The target was the phage XkdN-like protein from Desulfosporosinus.

Target sequence: MLPVIYKLDQDRTLKLGFRGIARLEKVFGANVDKWNLKELSFEQIAEILAEALRREIPDITADKVMDLVDDYSDINTAIKKTFECINETFGKNEETAVEKSQTTPPEVVN

Starting minibinder sequence: SEEVERLIREAERLLREGDRRAAGSPRLRKHVEFNRREFRELLDAYRSGRVSDREALREFRLLILIIEFMLNVIIRPAEEAAQ

Predicted structure:
């Protein structure tokens, strides 16, 4: 629900859609729920970010992502944004949508 | 709240493990420092009430996953190479 913004050459919105997820499952050779997130390679991280950026940069590749991270960001931030995007795509869609819609949240001060 | 406190202690433990593994390497210490800064910011937001208990559960679990990735992928290969 909340957009994941990654500051690269400009502020980019990261979003994994169904098509992006399907492509990643093919590239990784495994369903997304079987990925070992604690041991992803840097190339796998770049592939995830490439699919998350494809809506804004249609011809993006993992190699281009690596260039953008080197030029405008750093590896720690790239890792953080990758995991934020995964969490927003998979953790929030299952958990948060159900719980939030049930509780009409006031969204006021806490 | 008890679960959030458990996650805070686990994140602290993992960060201390990072400190030990990165000792003597300024390059590796940068990764631990980055994640420790992220931890401190989230902890302050939680203690000050800027994030709810439910949000804290989610955010600390995400942070622990990122720290575990750091230990498994960034620091562990360097430690193995140094052996």
């Amino acid at each position: 629900m909340l957009p994941v913004i990654y500051k690269l050459d400009q502020d980019r919105t990261l979003k994994l859609g169904f098509r992006g997820i399907a492509r990643l499952e093919k590239v990784f050779g495994a369903n997304v729920d079987k990925w070992n997130l604690k041991e992803l390679s840097f190339e796998q991280i770049a592939e995830i970010l490439a699919e998350a950026l494809r809506r804004e940069i249609p011809d993006i590749t993992a190699d281009k992502v690596m260039d953008l991270v080197d030029d405008y960001s750093d590896i720690n931030t790239a890792i953080k944004k990758t995991f934020e995007c995964i969490n927003e795509t998979f953790g929030k869609n299952e958990e948060t949508a159900v719980e939030k819609s049930q509780t009409t949240p006031p969204e006021v001060v806490n | 709240s008890e679960e959030v406190e458990r996650l805070i202690r686990e994140a602290e433990r993992l960060l201390r493990e990072g400190d030990r593994r990165a000792a003597g390497s300024p390059r590796l210490r940068k990764h631990v420092e980055f994640n420790r800064r992220e931890f401190r910011e989230l902890l302050d937001a939680y203690r000050s009430g800027r994030v709810s208990d439910r949000e804290a559960l989610r955010e600390f679990r995400l942070l622990i996953l990122i720290i575990e990735f750091m230990l498994n992928v960034i620091i562990r290969p360097a430690e193995e190479a140094a052996q």

Every structure and binding outcome described here was computed rather than measured.

## Variant 1: F34I

Carrying F34I, the binder was predicted to interact far more weakly than the starting sequence, which remained the working design. F34, in the binder's second helix, had rested against target N76 and K80. With isoleucine, the binder could not be placed reliably, suggesting that a short, branched side chain substituted poorly for the flat ring.

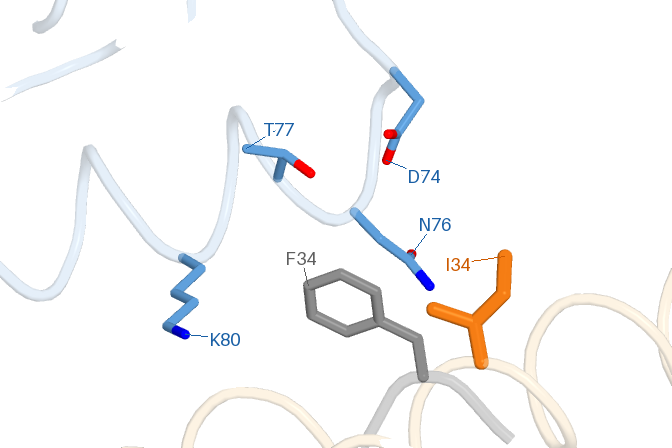
F34I near target N76 and K80, with the old side chain gray, the new one orange and target residues blue. Only one of the repeated predictions is pictured each time, with dashes for its possible hydrogen bonds; some don't hold up in repeat predictions, and the text doesn't count them.

## Variant 2: F34Q

The replacement F34Q greatly weakened predicted binding. Although glutamine could in principle hydrogen-bond with target N76 or K80, no dependable arrangement of the complex emerged. Polarity apparently did not compensate for losing the ring.

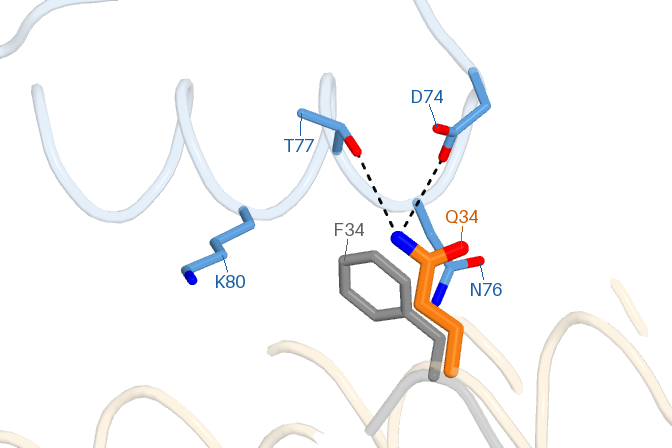
F34Q beside target D74, N76, T77 and K80.

## Variant 3: F69T

In the F69T variant, modelled binding was diminished. F69, in the binder's third helix, had reached target K38, L40, F42, I45, I79 and F83. Threonine kept only I79 and F83, adding a hydrogen bond to the target's L37 backbone. The binder shifted and its V73 left target E39, so the new bond probably could not offset the lost packing.

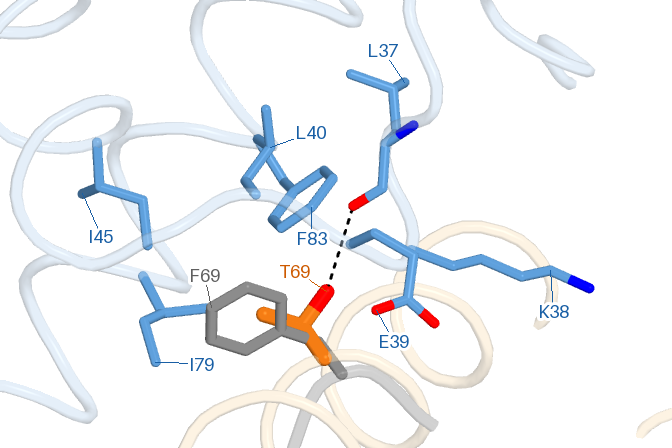
F69T among target L37, I79 and F83.

## Variant 4: F69G

Against the working design, F69G was predicted to give a poorer binder. Lacking a side chain, glycine only grazed target I79 and F83. The binder moved, its N35 hydrogen-bonding to target N76 and its V73 and I74 meeting target I79 and I75, respectively, while its L65 lost target K38 and its V73 lost target E39. The rearrangement seemingly could not replace a buried ring.

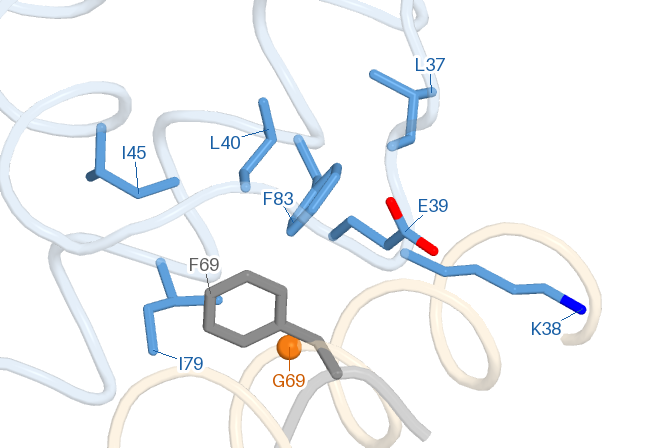
F69G among target L40, I79 and F83.

## Variant 5: F34L

For F34L, binding was expected to fall sharply. Where phenylalanine had lain against target N76 and K80, leucine left the binder's placement uncertain. Hydrophobicity alone therefore appeared insufficient at this position.

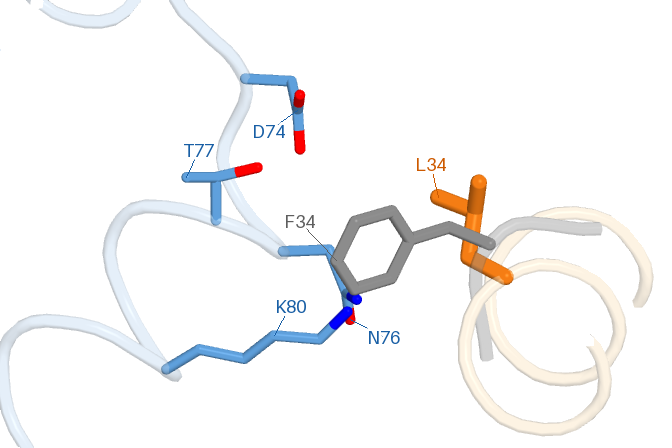
F34L beside target N76 and K80.

## Variant 6: F69W

For the binder carrying F69W, predicted association was favored over the working design, and the replacement was kept. Tryptophan retained target K38, L40, F42, I79 and F83, exchanged I45 for E39, and hydrogen-bonded to the L40 backbone, although binder V73 lost target F42. The gain plausibly came from pairing aromatic packing with a ring NH able to satisfy the backbone of the target loop.

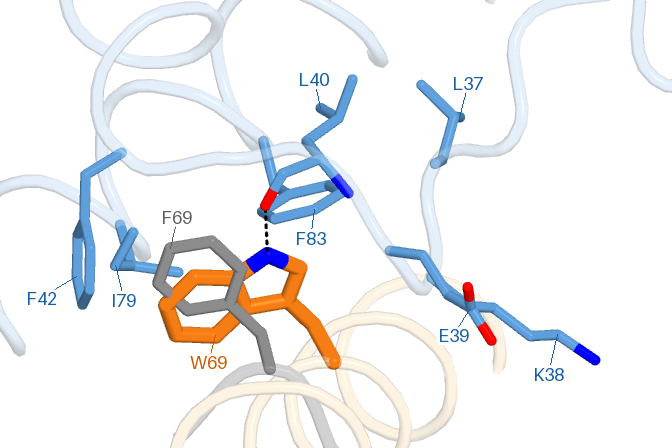
F69W among target E39, L40, F42 and F83.

## Variant 7: W69D

Carrying W69D, the binder formed a far weaker modelled interaction than the working design. Aspartate still hydrogen-bonded to the target's L40 backbone but packed only against F83. Binder L62 and L65 also lost target N87 and K38, respectively. The hydrogen bond seemed inadequate when a small, charged group occupied this largely hydrophobic site.

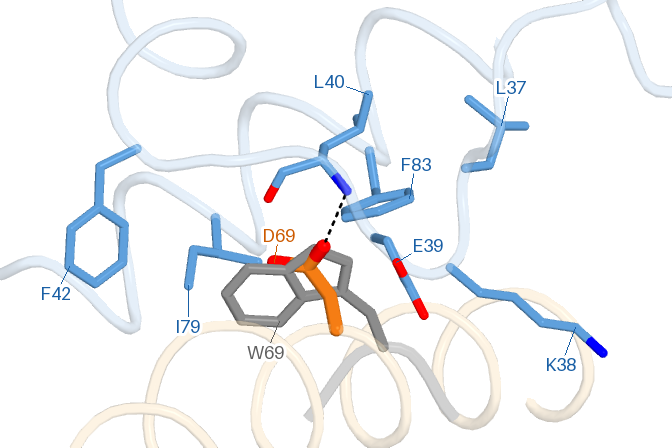
W69D among target K38, L40 and F83.

## Variant 8: L57V

The replacement L57V strengthened computed binding and joined W69 in the working design. Neither leucine nor valine at this third-helix position touched the target consistently, so the contacts did not explain the gain.

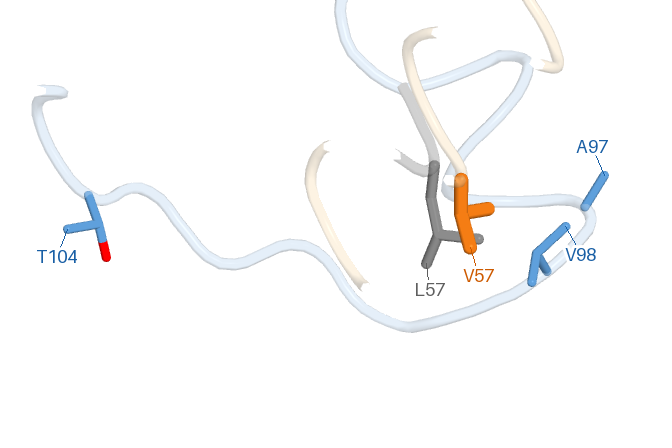
L57V shown with target A97, V98 and T104.

## Variant 9: W69E

In the W69E variant, predicted binding was reduced. Glutamate kept a hydrogen bond to the target's L40 backbone and lay against L40, I79 and F83, but gave up K38 and F42. Binder I66 gained target K80, while binder L65 lost target L37. A flexible acid probably filled the site less well than a ring.

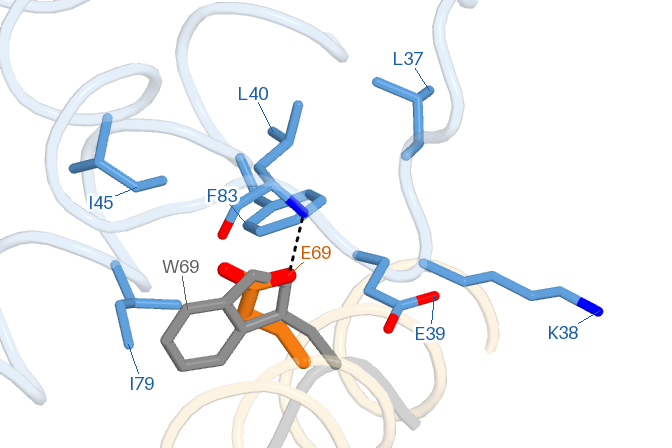
W69E among target L40, I79 and F83.

## Variant 10: L62F

Against the working design, L62F was predicted to make a much poorer binder. Both side chains reached from the binder's third helix to target F83, E84 and N87. The unchanged partners left the loss unexplained, though the larger ring may have fitted badly against the target helix.

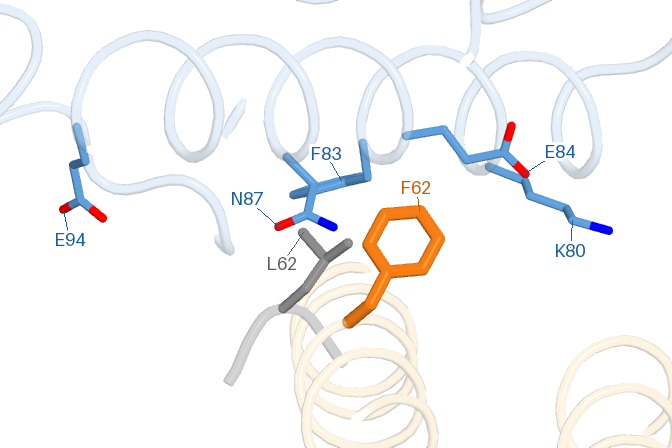
L62F beside target F83, E84 and N87.

## Variant 11: I74F

For I74F, binding was expected to drop steeply. I74, in the binder's third helix, had leaned on target F42, whereas phenylalanine found no lasting partner. Binder I66 gained target K80, but this apparently did not make up for the loss at F42.

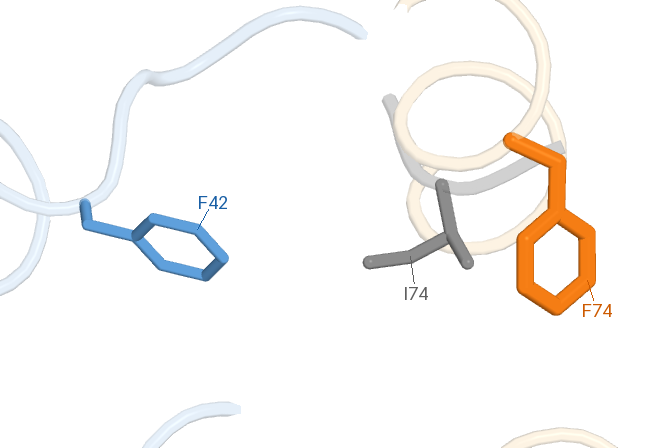
I74F shown with target F42.

## Variant 12: W69H

With W69H, computed association was favored over the working design, and histidine was carried forward alongside V57. It preserved packing against target K38, I79 and F83 and the hydrogen bond to the L40 backbone, losing F42 but adding packing against E39 and L40. Its compact, polar ring may have fitted the target loop more closely than tryptophan.

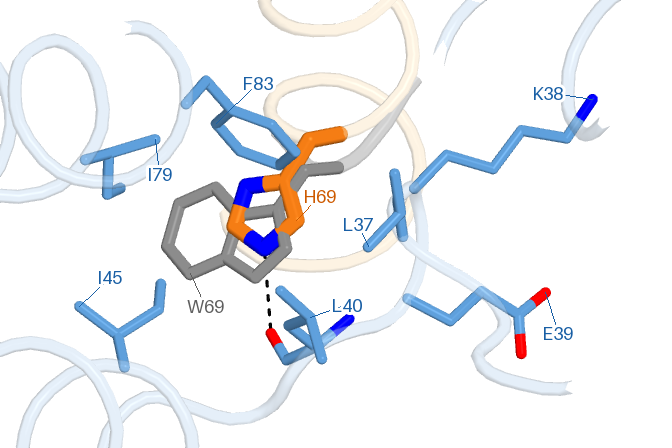
W69H among target K38, E39, L40, I79 and F83.

## Variant 13: E68D

Carrying E68D, the binder roughly matched the working design in predicted binding, and E68 was retained. Both acids reached target K38 from the third helix. Aspartate added a salt bridge to it, while binder H31 lost its packing against target N76, and these changes may have cancelled.

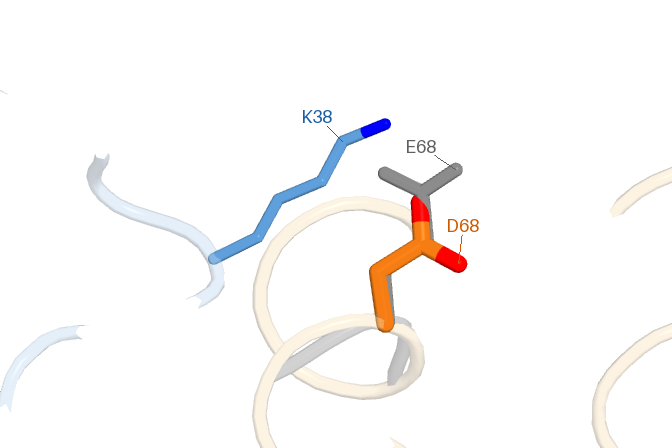
E68D beside target K38, with the old binder superimposed on the new pose.

## Variant 14: F34M

The replacement F34M severely weakened modelled binding. Methionine touched target N76, as phenylalanine did in the working design, but binder H31 and E38 no longer packed against target N76 and K80, respectively. The rigid ring may thus have helped seat its neighbors on the second helix.

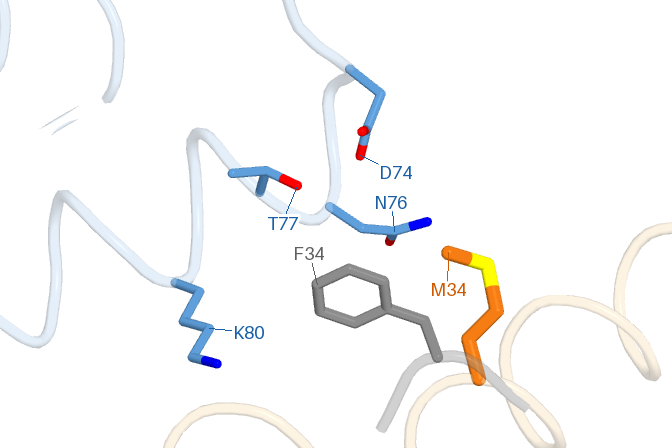
F34M beside target N76 and K80.

## Variant 15: N72F

In the N72F variant, predicted binding was essentially preserved, and the working design kept N72. This third-helix asparagine touched target E39 and hydrogen-bonded to the target's K38 backbone. Phenylalanine retained only the E39 contact, its larger surface perhaps compensating for the missing bond.

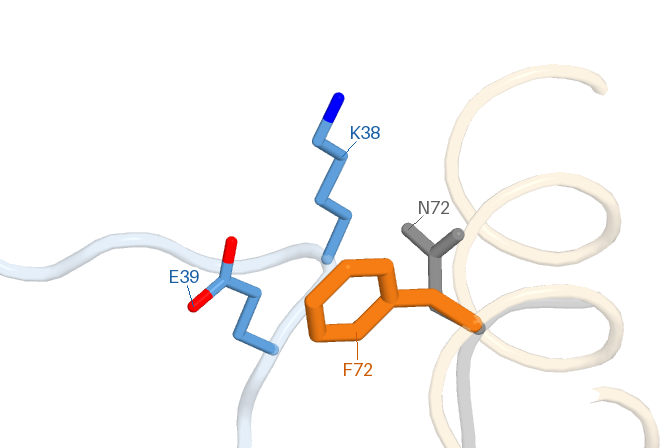
N72F beside target K38 and E39.

## Variant 16: R61K

Against the working design, R61K was predicted to leave binding about unchanged, and it was not adopted. Neither residue engaged the target steadily from this third-helix position, and the positive charge was conserved, which was consistent with a neutral result.

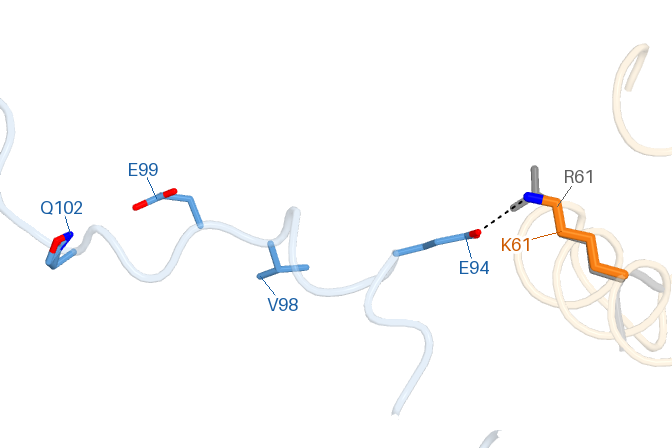
R61K shown with target E94, V98, E99 and Q102.

## Variant 17: H69F

For H69F, binding was expected to fall far below that of the working design. Restoring phenylalanine recovered target F42 and kept K38, L40, I79 and F83, but sacrificed E39 and the hydrogen bond to the L40 backbone. This supported the inference that the site preferred a ring capable of hydrogen bonding.

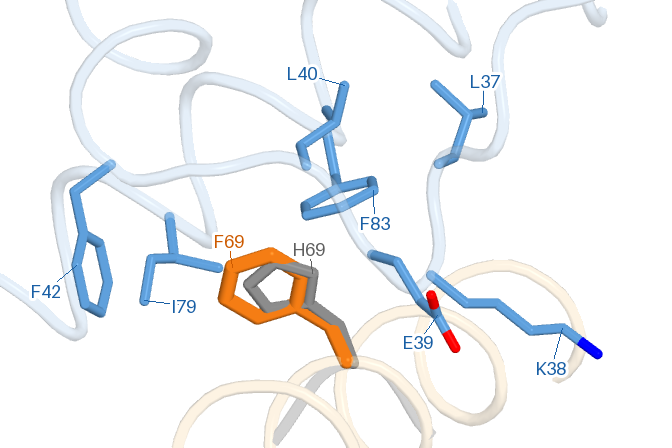
H69F among target E39, L40, F42 and F83, with the old binder superimposed on the new pose.

## The final design and the target's preferences

The best design carried L57V+F69H relative to the start, having reached histidine by way of tryptophan. It was predicted to bind far better than the starting sequence, through a confidently modelled interface.

Final sequence: SEEVERLIREAERLLREGDRRAAGSPRLRKHVEFNRREFRELLDAYRSGRVSDREAVREFRLLILIIEHMLNVIIRPAEEAAQ

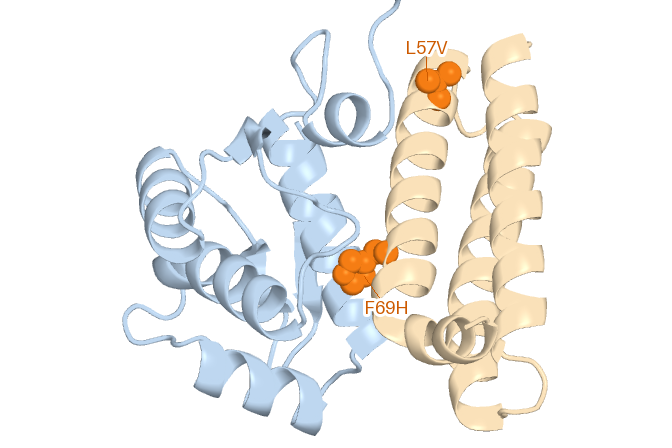
The final complex, with the target pale blue, the binder pale orange and the replaced side chains V57 and H69 as orange spheres.

At binder position 69, the predictions favored an aromatic ring that could pack against target K38, I79 and F83 while hydrogen-bonding to the L40 backbone, with histidine ahead of tryptophan. They also favored phenylalanine at 34 against target N76, leucine at 62 against target F83, E84 and N87, and isoleucine at 74 against target F42. Valine was preferred to leucine at 57 for no evident reason.

Binder L65, I66 and V73 supplied further nonpolar packing, binder H31 hydrogen-bonded to target N76, and binder E38 and R58 formed salt bridges with target K80 and E88, respectively, although none of these positions was varied. Binder positions 61, 68 and 72 each tolerated the one replacement tried. The predictions argued against small or acidic residues at 69, or a ring there unable to hydrogen-bond, against non-aromatic substitutes at 34, and against enlarging 62 or 74 to phenylalanine.